The target is a bacterial insertion element IS402-like domain-containing protein: MDRPAYPSDISREAFEDIRGMLESARRKTRPRKHDLYDVFCAVLYFLQTGSTWRNLPPGFPPWRTVHEYFTQWNMLYDGDRTLLESVLHKAGREPELVHLHKLLHRR

The starting design is a helical minibinder of 71 residues: SEEEEELAEFAEFQEMMVEQLREESGEDVDDLKEQAAEEVREAYEEGEDPYDLKPRFASLFLRLYRARRAQ

Modelled complex:
């Protein structure tokens, strides 16, 4: 089912620049029931809007699924940044990166 | 209750991460787990969203380990 577009969405073209980074954190079995693009867009929506996980709009993948990916993407480090922080930096998503940094580090 | 289930899920997540790191590193990391859990508990008591606790614990726990390893 196609979902509404949101201002927080990354373009599919820009997503391809960072897709490989996000896939590097995938689980061994890779049970892909949801488009990774839509999961990442849900994370962008969460970070841009400050919504709670349970209040992600109903067009995105289930919030528990999005939350699992979000957690996994923050369990890996590239230098001083988590994988997700590095992805946001590479994608030029500075407002979302600032929000994520405060969420993870409190400072 | 919903809060009890959320806390139980979080406790299981913490134990999973600790066990995985202990197996991979061969090190006792319980002090790092206790430090990360305490900081996250303080955030919870200040009103932070319980669902943010997992990624926050994970990020902090691994950051503490990486800092110790770099010494």
């Amino acid at each position: 089912m196609d979902r509404p577009a949101y201002p927080s969405d990354i373009s599919r073209e820009a997503f391809e620049d960072i897709r490989g980074m996000l896939e590097s954190a995938r689980r061994k079995t890779r049970p892909r029931k949801h488009d990774l693009y839509d999961v990442f867009c849900a994370v962008l929506y969460f970070l841009q809007t400050g919504s709670t996980w349970r209040n992600l709009p109903p067009g995105f993948p289930p919030w528990r699924t999005v939350h699992e990916y979000f957690t996994q993407w923050n369990m890996l480090y590239d230098g001083d940044r988590t994988l997700l922080e590095s992805v946001l930096h590479k994608a030029g998503r500075e407002p979302e990166l600032v929000h994520l940094h405060k969420l993870l580090h409190r400072r | 209750s919903e809060e009890e289930e959320e806390l139980a899920e979080f406790a299981e997540f913490q134990e999973m991460m600790v066990e995985q790191l202990r197996e991979e590193s061969g090190e006792d990391v319980d002090d790092l787990k206790e430090q990360a859990a305490e900081e996250v508990r303080e955030a919870y008591e200040e009103g932070e969203d319980p669902y943010d606790l997992k990624p926050r614990f994970a990020s902090l726990f691994l950051r503490l380990y990486r800092a110790r390893r770099a010494q």

The site on the target mixes helices and loops. The helices present mostly aromatic and oily side chains, including Trp63, His67, Phe70, Leu103 and Leu104. The loops add Trp53, Met75 and Tyr77, along with the positive charges of Arg54, Arg106 and Arg107.

Each variant below is made from the best design so far and compared with it. All structures and binding outcomes are computational estimates, and none has been measured.

## Variant 1: position 52

Changing aspartate 52 to serine, in the binder's third helix, lowers predicted affinity relative to the starting design. Neither version settles into a reliable position on the target, so there are no contacts to explain the difference. The aspartate stays.

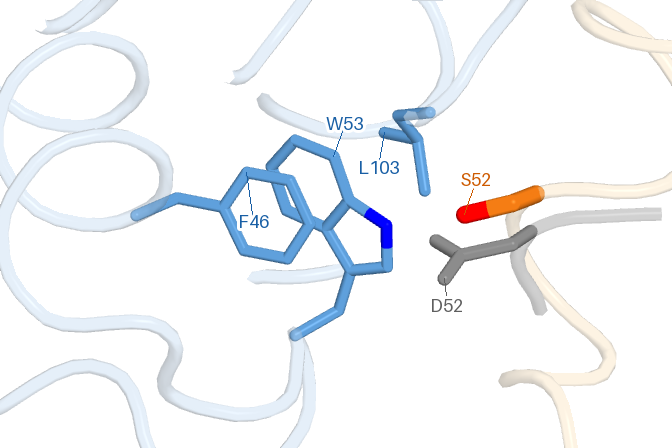
Aspartate 52 to serine, with the old side chain in gray, the new one in orange, and target residues Phe46, Trp53 and Leu103 in blue. Only one of the repeated predictions is pictured each time, with dashes for its possible hydrogen bonds; a bond that most other predictions lack is treated as absent in the text.

## Variant 2: position 54

With lysine 54 changed to phenylalanine, the binder is predicted to engage the target far better. It now docks in a well-defined way, with the new ring on its third helix resting against target His67. A flat, uncharged ring probably suits histidine better than a flexible, charged lysine does, and it costs less to remove from water. This becomes the best design so far.

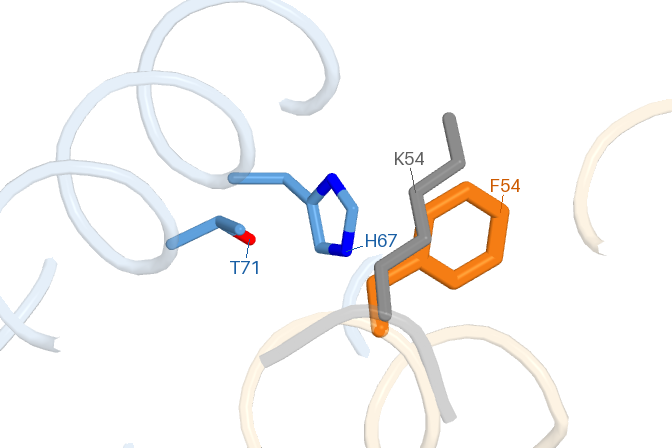
Lysine 54 to phenylalanine, with target His67 and Thr71.

## Variant 3: position 66

The arginine 66 to lysine variant has a looser predicted grip than before. Near the end of the third helix, arginine lies against target Tyr77 and hydrogen-bonds to the backbone of target Gly79. Lysine only grazes them, although binder Ser59 gains a hydrogen bond to Tyr77. Since the charge is unchanged, the lost packing is a plausible cause. Arginine is kept.

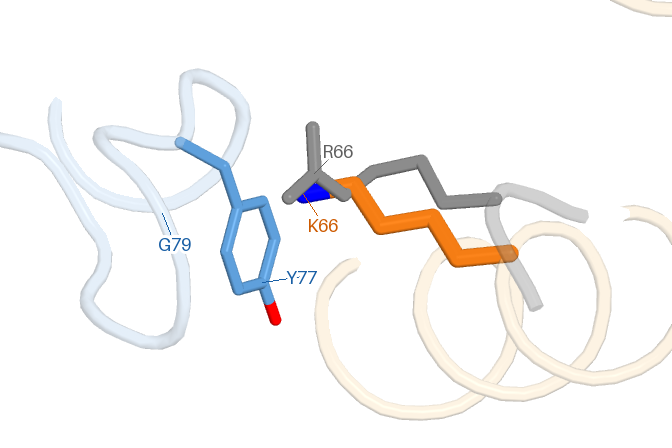
Arginine 66 to lysine, with target Tyr77 and Gly79.

## Variant 4: position 58

Changing alanine 58 to leucine sharply decreases predicted affinity. The alanine, partway along the third helix, sits against target Met75, while the leucine version has no dependable placement. Leucine normally gets along with methionine, so the likely trouble is a lack of room. Alanine stays.

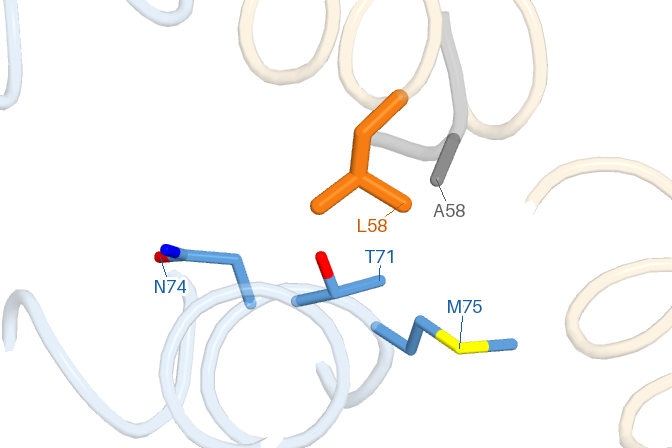
Alanine 58 to leucine, with target Thr71, Asn74 and Met75.

## Variant 5: positions 52 and 56

With aspartate 52 changed to tryptophan and arginine 56 to leucine, predicted engagement is far worse. Binder Asp52 hydrogen-bonds to target Trp53 and touches Leu103, while binder Arg56, a helical turn away, bonds to the target backbone at Lys102 and Leu103.

The replacements offer packing instead: tryptophan against target Phe46, Phe70 and Leu103, and leucine against Leu104 and Arg106. Elsewhere, binder Ser59 takes over from Arg63 in bonding to target Tyr77. The added oily contact may not repay the lost hydrogen bonds, but the blame cannot be divided. Both substitutions are dropped.

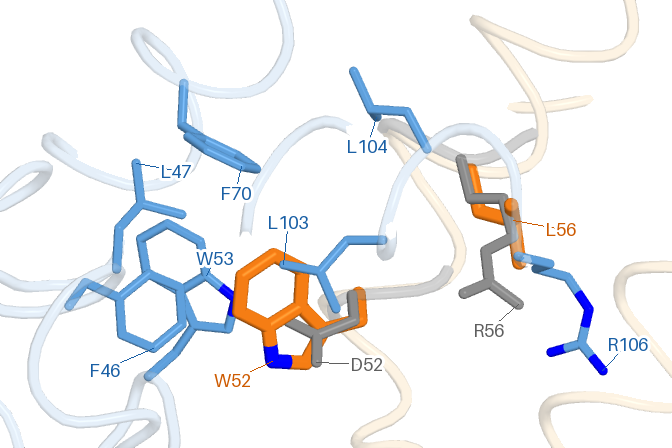
Aspartate 52 to tryptophan and arginine 56 to leucine, with target residues including Phe46, Trp53, Phe70, Leu103 and Leu104.

## Variant 6: positions 54 and 66

The variant combining phenylalanine 54 to leucine with arginine 66 to methionine has a far looser predicted grip. The original residues meet target His67 at one end of the helix and Tyr77 and Gly79 at the other, and the variant loses its defined docking. Leucine may be a poor stand-in for a ring beside His67, though the paired change leaves that uncertain. Neither is kept.

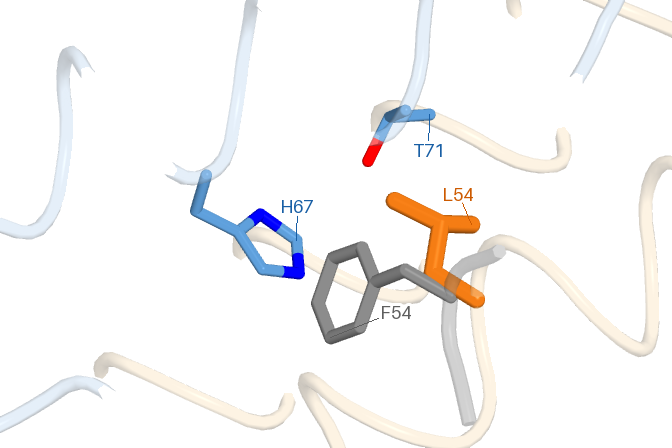
Phenylalanine 54 to leucine, with target His67 and Thr71.

## Variant 7: positions 51 and 58

Changing tyrosine 51 to aspartate and alanine 58 to glycine greatly reduces predicted affinity. Early in the third helix, binder Tyr51 nestles among target Trp53, Trp63 and His67, and its backbone hydrogen-bonds to His67. Aspartate has no ring to offer that cluster. Glycine removes the methyl group beside target Met75 and tends to loosen helices. Either could explain why no convincing complex forms, and both are discarded.

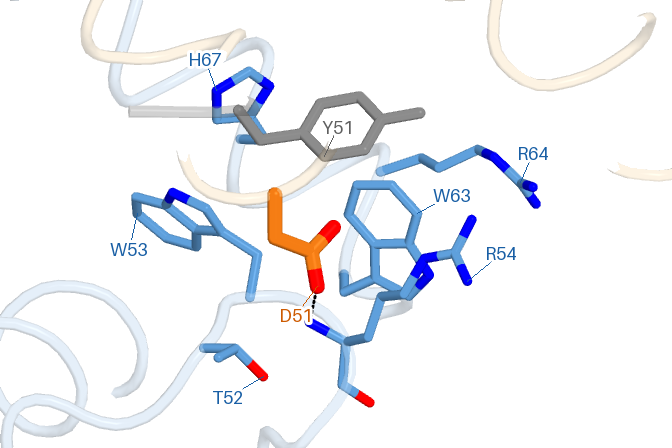
Tyrosine 51 to aspartate, with target residues including Trp53, Trp63 and His67.

## Variant 8: positions 51 and 55

With tyrosine 51 changed to asparagine and proline 55 to valine, the modelled binder engages the target far worse. Binder Pro55 normally rests against target Phe70 and Thr71, a turn along from Tyr51. Disturbing these neighboring patches together leaves no clear binding position, perhaps because neither replacement reproduces the shape of a ring. The best design so far stands.

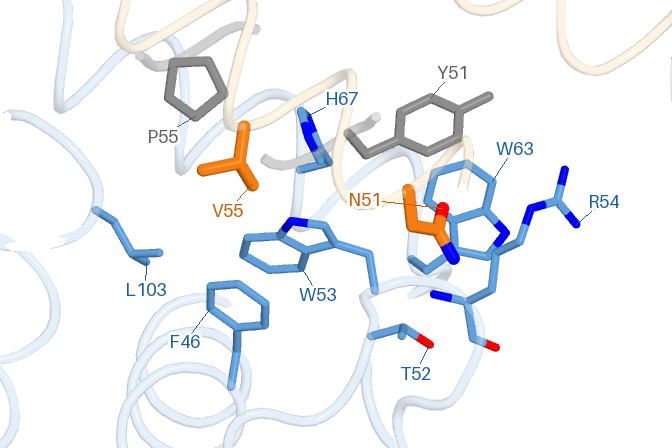
Tyrosine 51 to asparagine and proline 55 to valine, with target residues including Trp53, Trp63, His67 and Leu103.

## Variant 9: positions 51 and 56

Pairing tyrosine 51 to phenylalanine with arginine 56 to glutamine makes the predicted grip far looser. Phenylalanine keeps the ring that faced the target's aromatic cluster, yet the binder can no longer be placed reliably. The cause could be the missing hydroxyl, or a shorter, neutral glutamine failing to reach the target backbone at Lys102 and Leu103. Neither substitution goes forward.

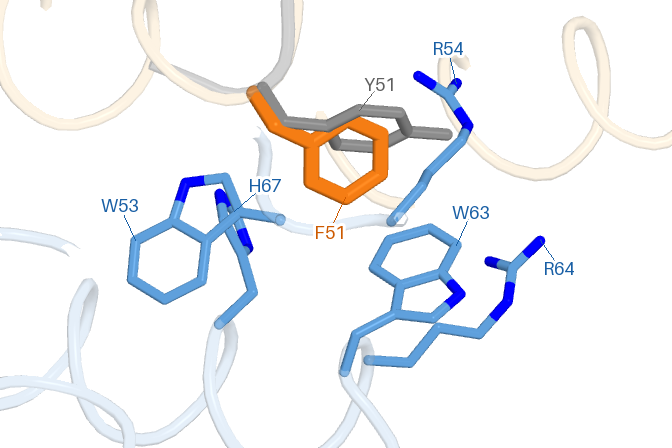
Tyrosine 51 to phenylalanine, with target Trp53, Arg54, Trp63, Arg64 and His67.

## Variant 10: position 55

Changing proline 55 to glutamine causes a large fall in predicted affinity. The fit against target Phe70 and Thr71 gives way to uncertain docking, and here one substitution is responsible. Proline's compact, nonpolar ring probably suits Phe70 better than a long polar side chain does, and it may also shape this early part of the helix. Proline stays.

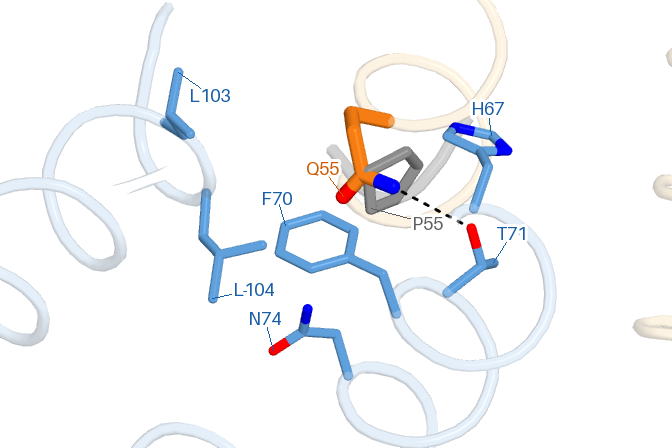
Proline 55 to glutamine, with target residues including Phe70, Thr71 and Asn74.

## Variant 11: positions 55 and 62

With proline 55 changed to leucine and leucine 62 to tyrosine, computed engagement is far worse. The new Leu55 meets target Phe70, Asn74 and Leu104, while position 62, farther along the helix, switches from target Met75 to Tyr77.

Binder Phe13 and Met16 now reach target Met75, and binder Glu48 forms a salt bridge with target Arg106. However, binder Asp52 loses its packing and Arg56 its hydrogen bond at target Leu103. The larger side chains may shift the binder into a poorer fit, and neither is retained.

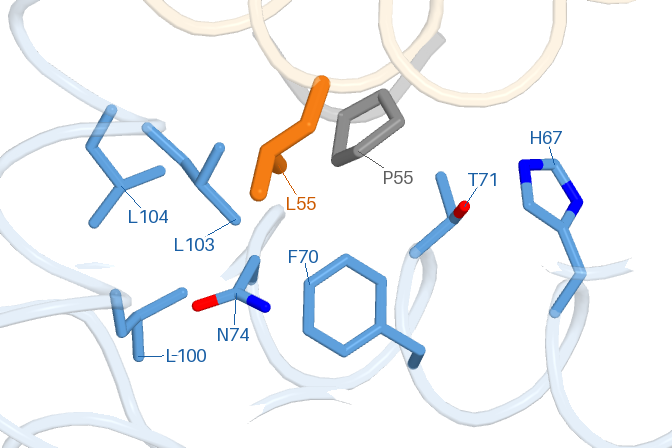
Proline 55 to leucine, with target residues including Phe70, Asn74, Leu103 and Leu104.

## Variant 12: positions 49 and 55

The variant combining aspartate 49 to tyrosine with proline 55 to tyrosine is expected to grip far more loosely. Binder Asp49, in the loop before the third helix, only brushes target Thr52 and Trp53, whereas Pro55 lies against Phe70 and Thr71. The variant finds no clear placement. Crowding at 55 is plausible, but an effect from 49 cannot be excluded. Both are set aside.

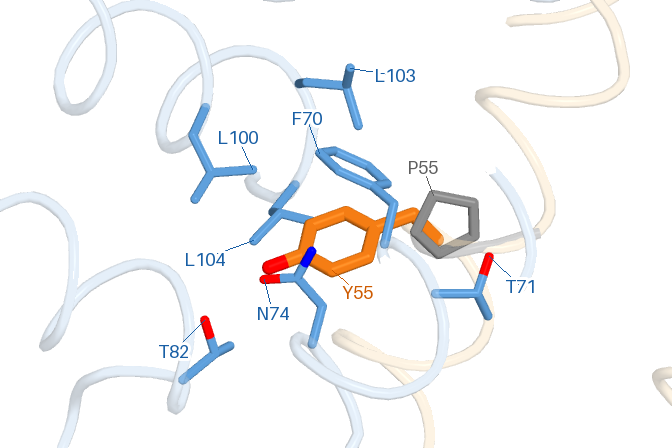
Proline 55 to tyrosine, overlaid on the earlier design's pose, with target residues including Phe70, Thr71 and Asn74.

## Variant 13: position 56

Changing arginine 56 to tyrosine increases predicted affinity. Arginine's hydrogen bonds to the target backbone give way to a ring lying against target Leu104, His105 and Arg106. Binder Phe13, Ala43 and Ser59 gain packing against target Met75, Arg106 and Leu104, respectively, while binder Ala58 leaves Met75 and Arg63 loses its hydrogen bonds.

A broad, neutral side chain may suit this partly oily, partly positive stretch, though the wider rearrangement could also contribute. This is the new best design so far.

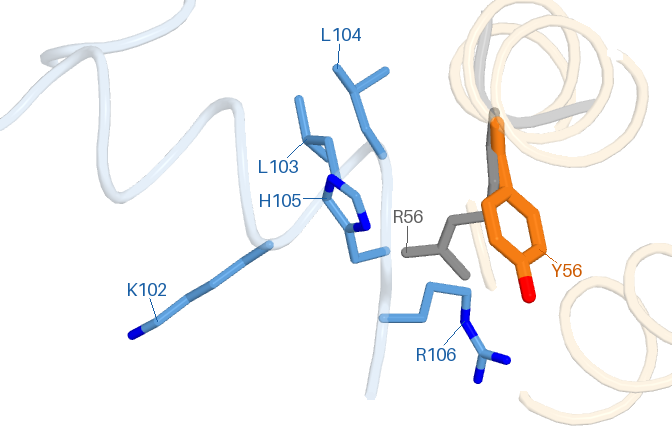
Arginine 56 to tyrosine, with target residues Lys102 through Arg106.

## Variant 14: position 62

With leucine 62 changed to tryptophan, the target is predicted to be engaged far worse. Leucine touches both target Met75 and Tyr77, but tryptophan keeps only Tyr77. Binder Ser59 loses its backbone hydrogen bond to Tyr77, and binder Tyr56 and Arg66 lose packing against target Leu104 and Tyr77, respectively.

The bulky ring seems to unseat its neighbors, and gains such as a salt bridge from binder Arg66 to target Asp80 do not compensate. Leucine stays.

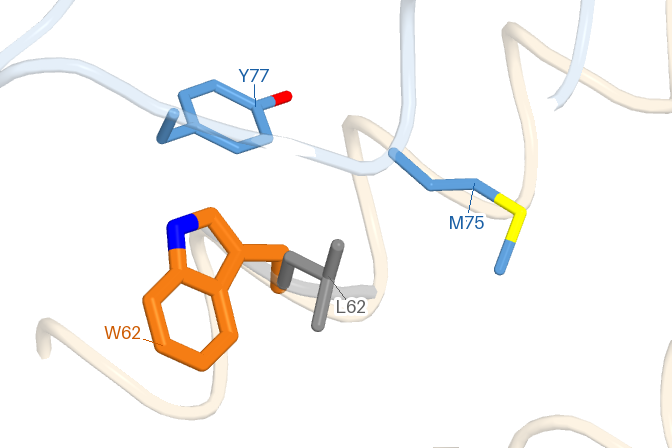
Leucine 62 to tryptophan, with target Met75 and Tyr77.

## Variant 15: positions 39 and 51

Combining glutamate 39 to methionine with tyrosine 51 to phenylalanine gives a far looser predicted grip, with no settled docking. Binder Glu39, in the second helix, has no consistent target contact in the best design so far. Tyr51 now hydrogen-bonds to target Arg64 as well as filling the aromatic cluster. That makes its lost hydroxyl the likelier culprit, although the pair cannot prove it. Neither is kept.

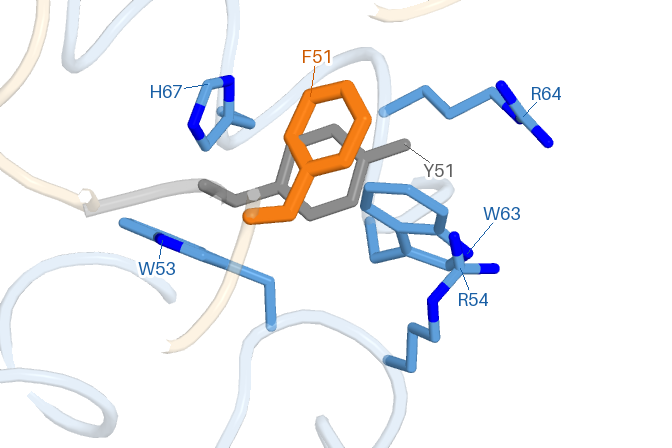
Tyrosine 51 to phenylalanine, with target residues including Trp53, Trp63, Arg64 and His67.

## Variant 16: position 59

Changing serine 59 to alanine raises predicted affinity. In the middle of the third helix, alanine keeps serine's backbone hydrogen bond to target Tyr77 and its packing against Leu104, but gives up the bond to Leu104's backbone. Binder Arg63 regains a hydrogen bond to Tyr77. Alanine favors helices and suits an oily neighbor, which may outweigh the lost bond. It joins Phe54 and Tyr56 in the best design so far.

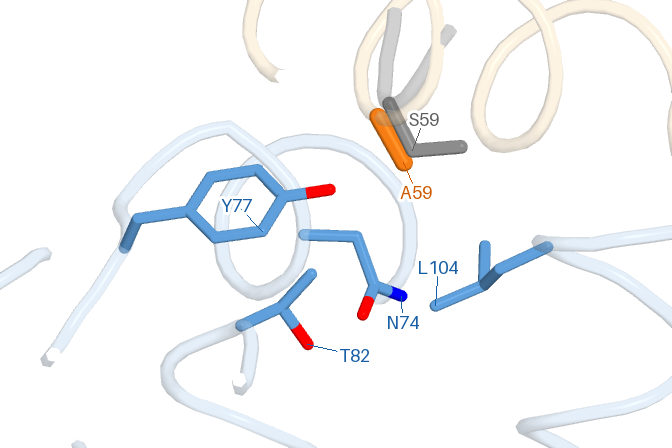
Serine 59 to alanine, with target Asn74, Tyr77, Thr82 and Leu104.

## Variant 17: positions 6 and 56

With glutamate 6 changed to alanine and tyrosine 56 back to arginine, predicted engagement improves. Position 6, in the first helix, gives up a salt bridge to target Arg54 and makes no lasting contact. Arg56 keeps tyrosine's packing against target Leu104 and Arg106 and bonds to the backbone of Leu103, though it brings its positive charge close to Arg106.

On the binder, Ala43 gains contact with target Arg107, Asp49 gains target Thr52, and Glu45 replaces Glu46 in a salt bridge to target Arg106. Binder Arg63 loses its bond to target Tyr77. These mixed changes do not clearly explain the gain, especially as tyrosine outperformed arginine earlier. Both substitutions are carried forward, with neither credited alone.

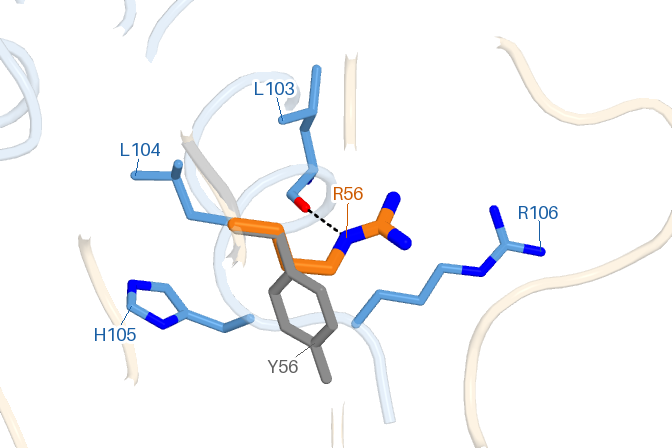
Tyrosine 56 to arginine, with target Leu103, Leu104, His105 and Arg106.

## Variant 18: positions 55 and 63

The variant pairing proline 55 to arginine with arginine 63 to valine has a far looser predicted grip. Binder Pro55 rests on target Phe70, and binder Arg63 lies against target Tyr77, close to the like charge of Arg107. Valine would remove that repulsion, but the variant has no trustworthy placement. A long, charged side chain beside Phe70 is a likely problem, and reduced packing at 63 may add to it. Both are dropped.

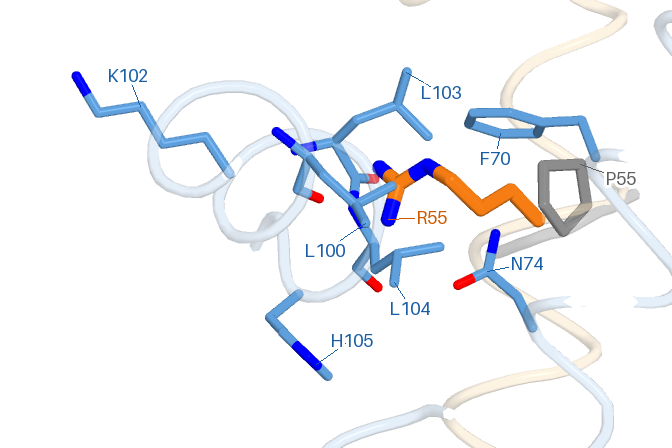
Proline 55 to arginine, overlaid on the earlier design's pose, with target residues including Phe70, Asn74, Leu103 and Leu104.

## Variant 19: position 66

Changing arginine 66 to leucine leaves predicted affinity about the same. Leucine loses the hydrogen bond to target Gly79 but still lies against Tyr77. Lysine, which fared worse in an earlier design, kept the charge and lost that packing, so covering Tyr77 seems to be what counts. With no clear gain, arginine stays.

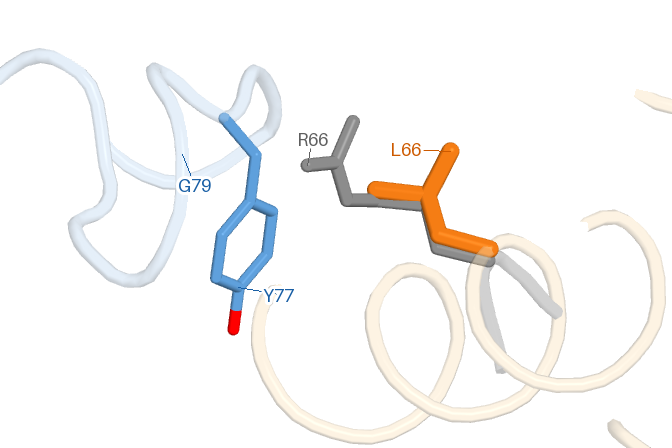
Arginine 66 to leucine, with target Tyr77 and Gly79.

## The resulting design

The best design overall comes from variant 17: SEEEEALAEFAEFQEMMVEQLREESGEDVDDLKEQAAEEVREAYEEGEDPYDLFPRFAALFLRLYRARRAQ

It is predicted to bind far better than the start, with a well-defined interface. It carries glutamate 6 to alanine, lysine 54 to phenylalanine and serine 59 to alanine, while position 56 has returned to arginine.

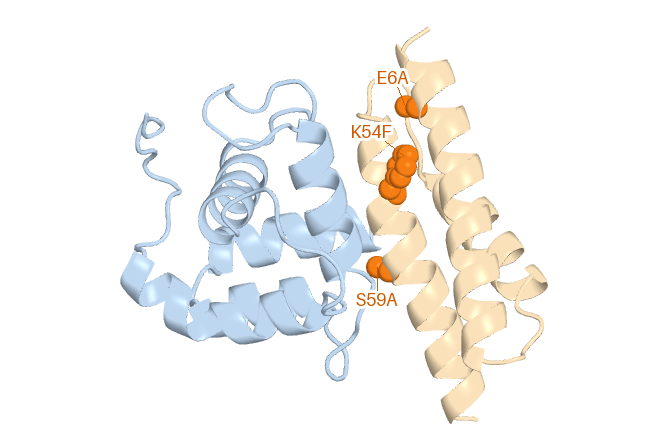
The whole final complex, with the target in pale blue, the binder in pale orange, and side chains that differ from the start as orange spheres.

## What this target wants

The predictions favor an interface carried by the binder's third helix. The clearest gain comes from phenylalanine at 54, against target His67. They also favor tyrosine at 51, among target Trp53, Trp63 and His67, although that position is only ever changed alongside another. Aspartate at 52 supplies a hydrogen bond to target Trp53, and compact proline at 55 fits against target Phe70.

Farther along, the predictions favor alanine at 58 and 59, and leucine at 62 to span target Met75 and Tyr77. Position 56 accepts arginine or tyrosine beside target Leu104 and Arg106, and position 66 accepts arginine or leucine against target Tyr77. Around this core, binder Glu2, Glu9, Glu39, Glu45 and Glu48 form modelled salt bridges with the target's arginines, though none is tested alone.

The predictions argue against extra bulk at 58 or 62, lysine at 54 or 66, and replacing Pro55, and they suggest caution with Tyr51 and Asp52. Several variants gain new contacts yet lose predicted affinity, so a larger side chain appears worthwhile only when the rest of the helix still sits well on the target.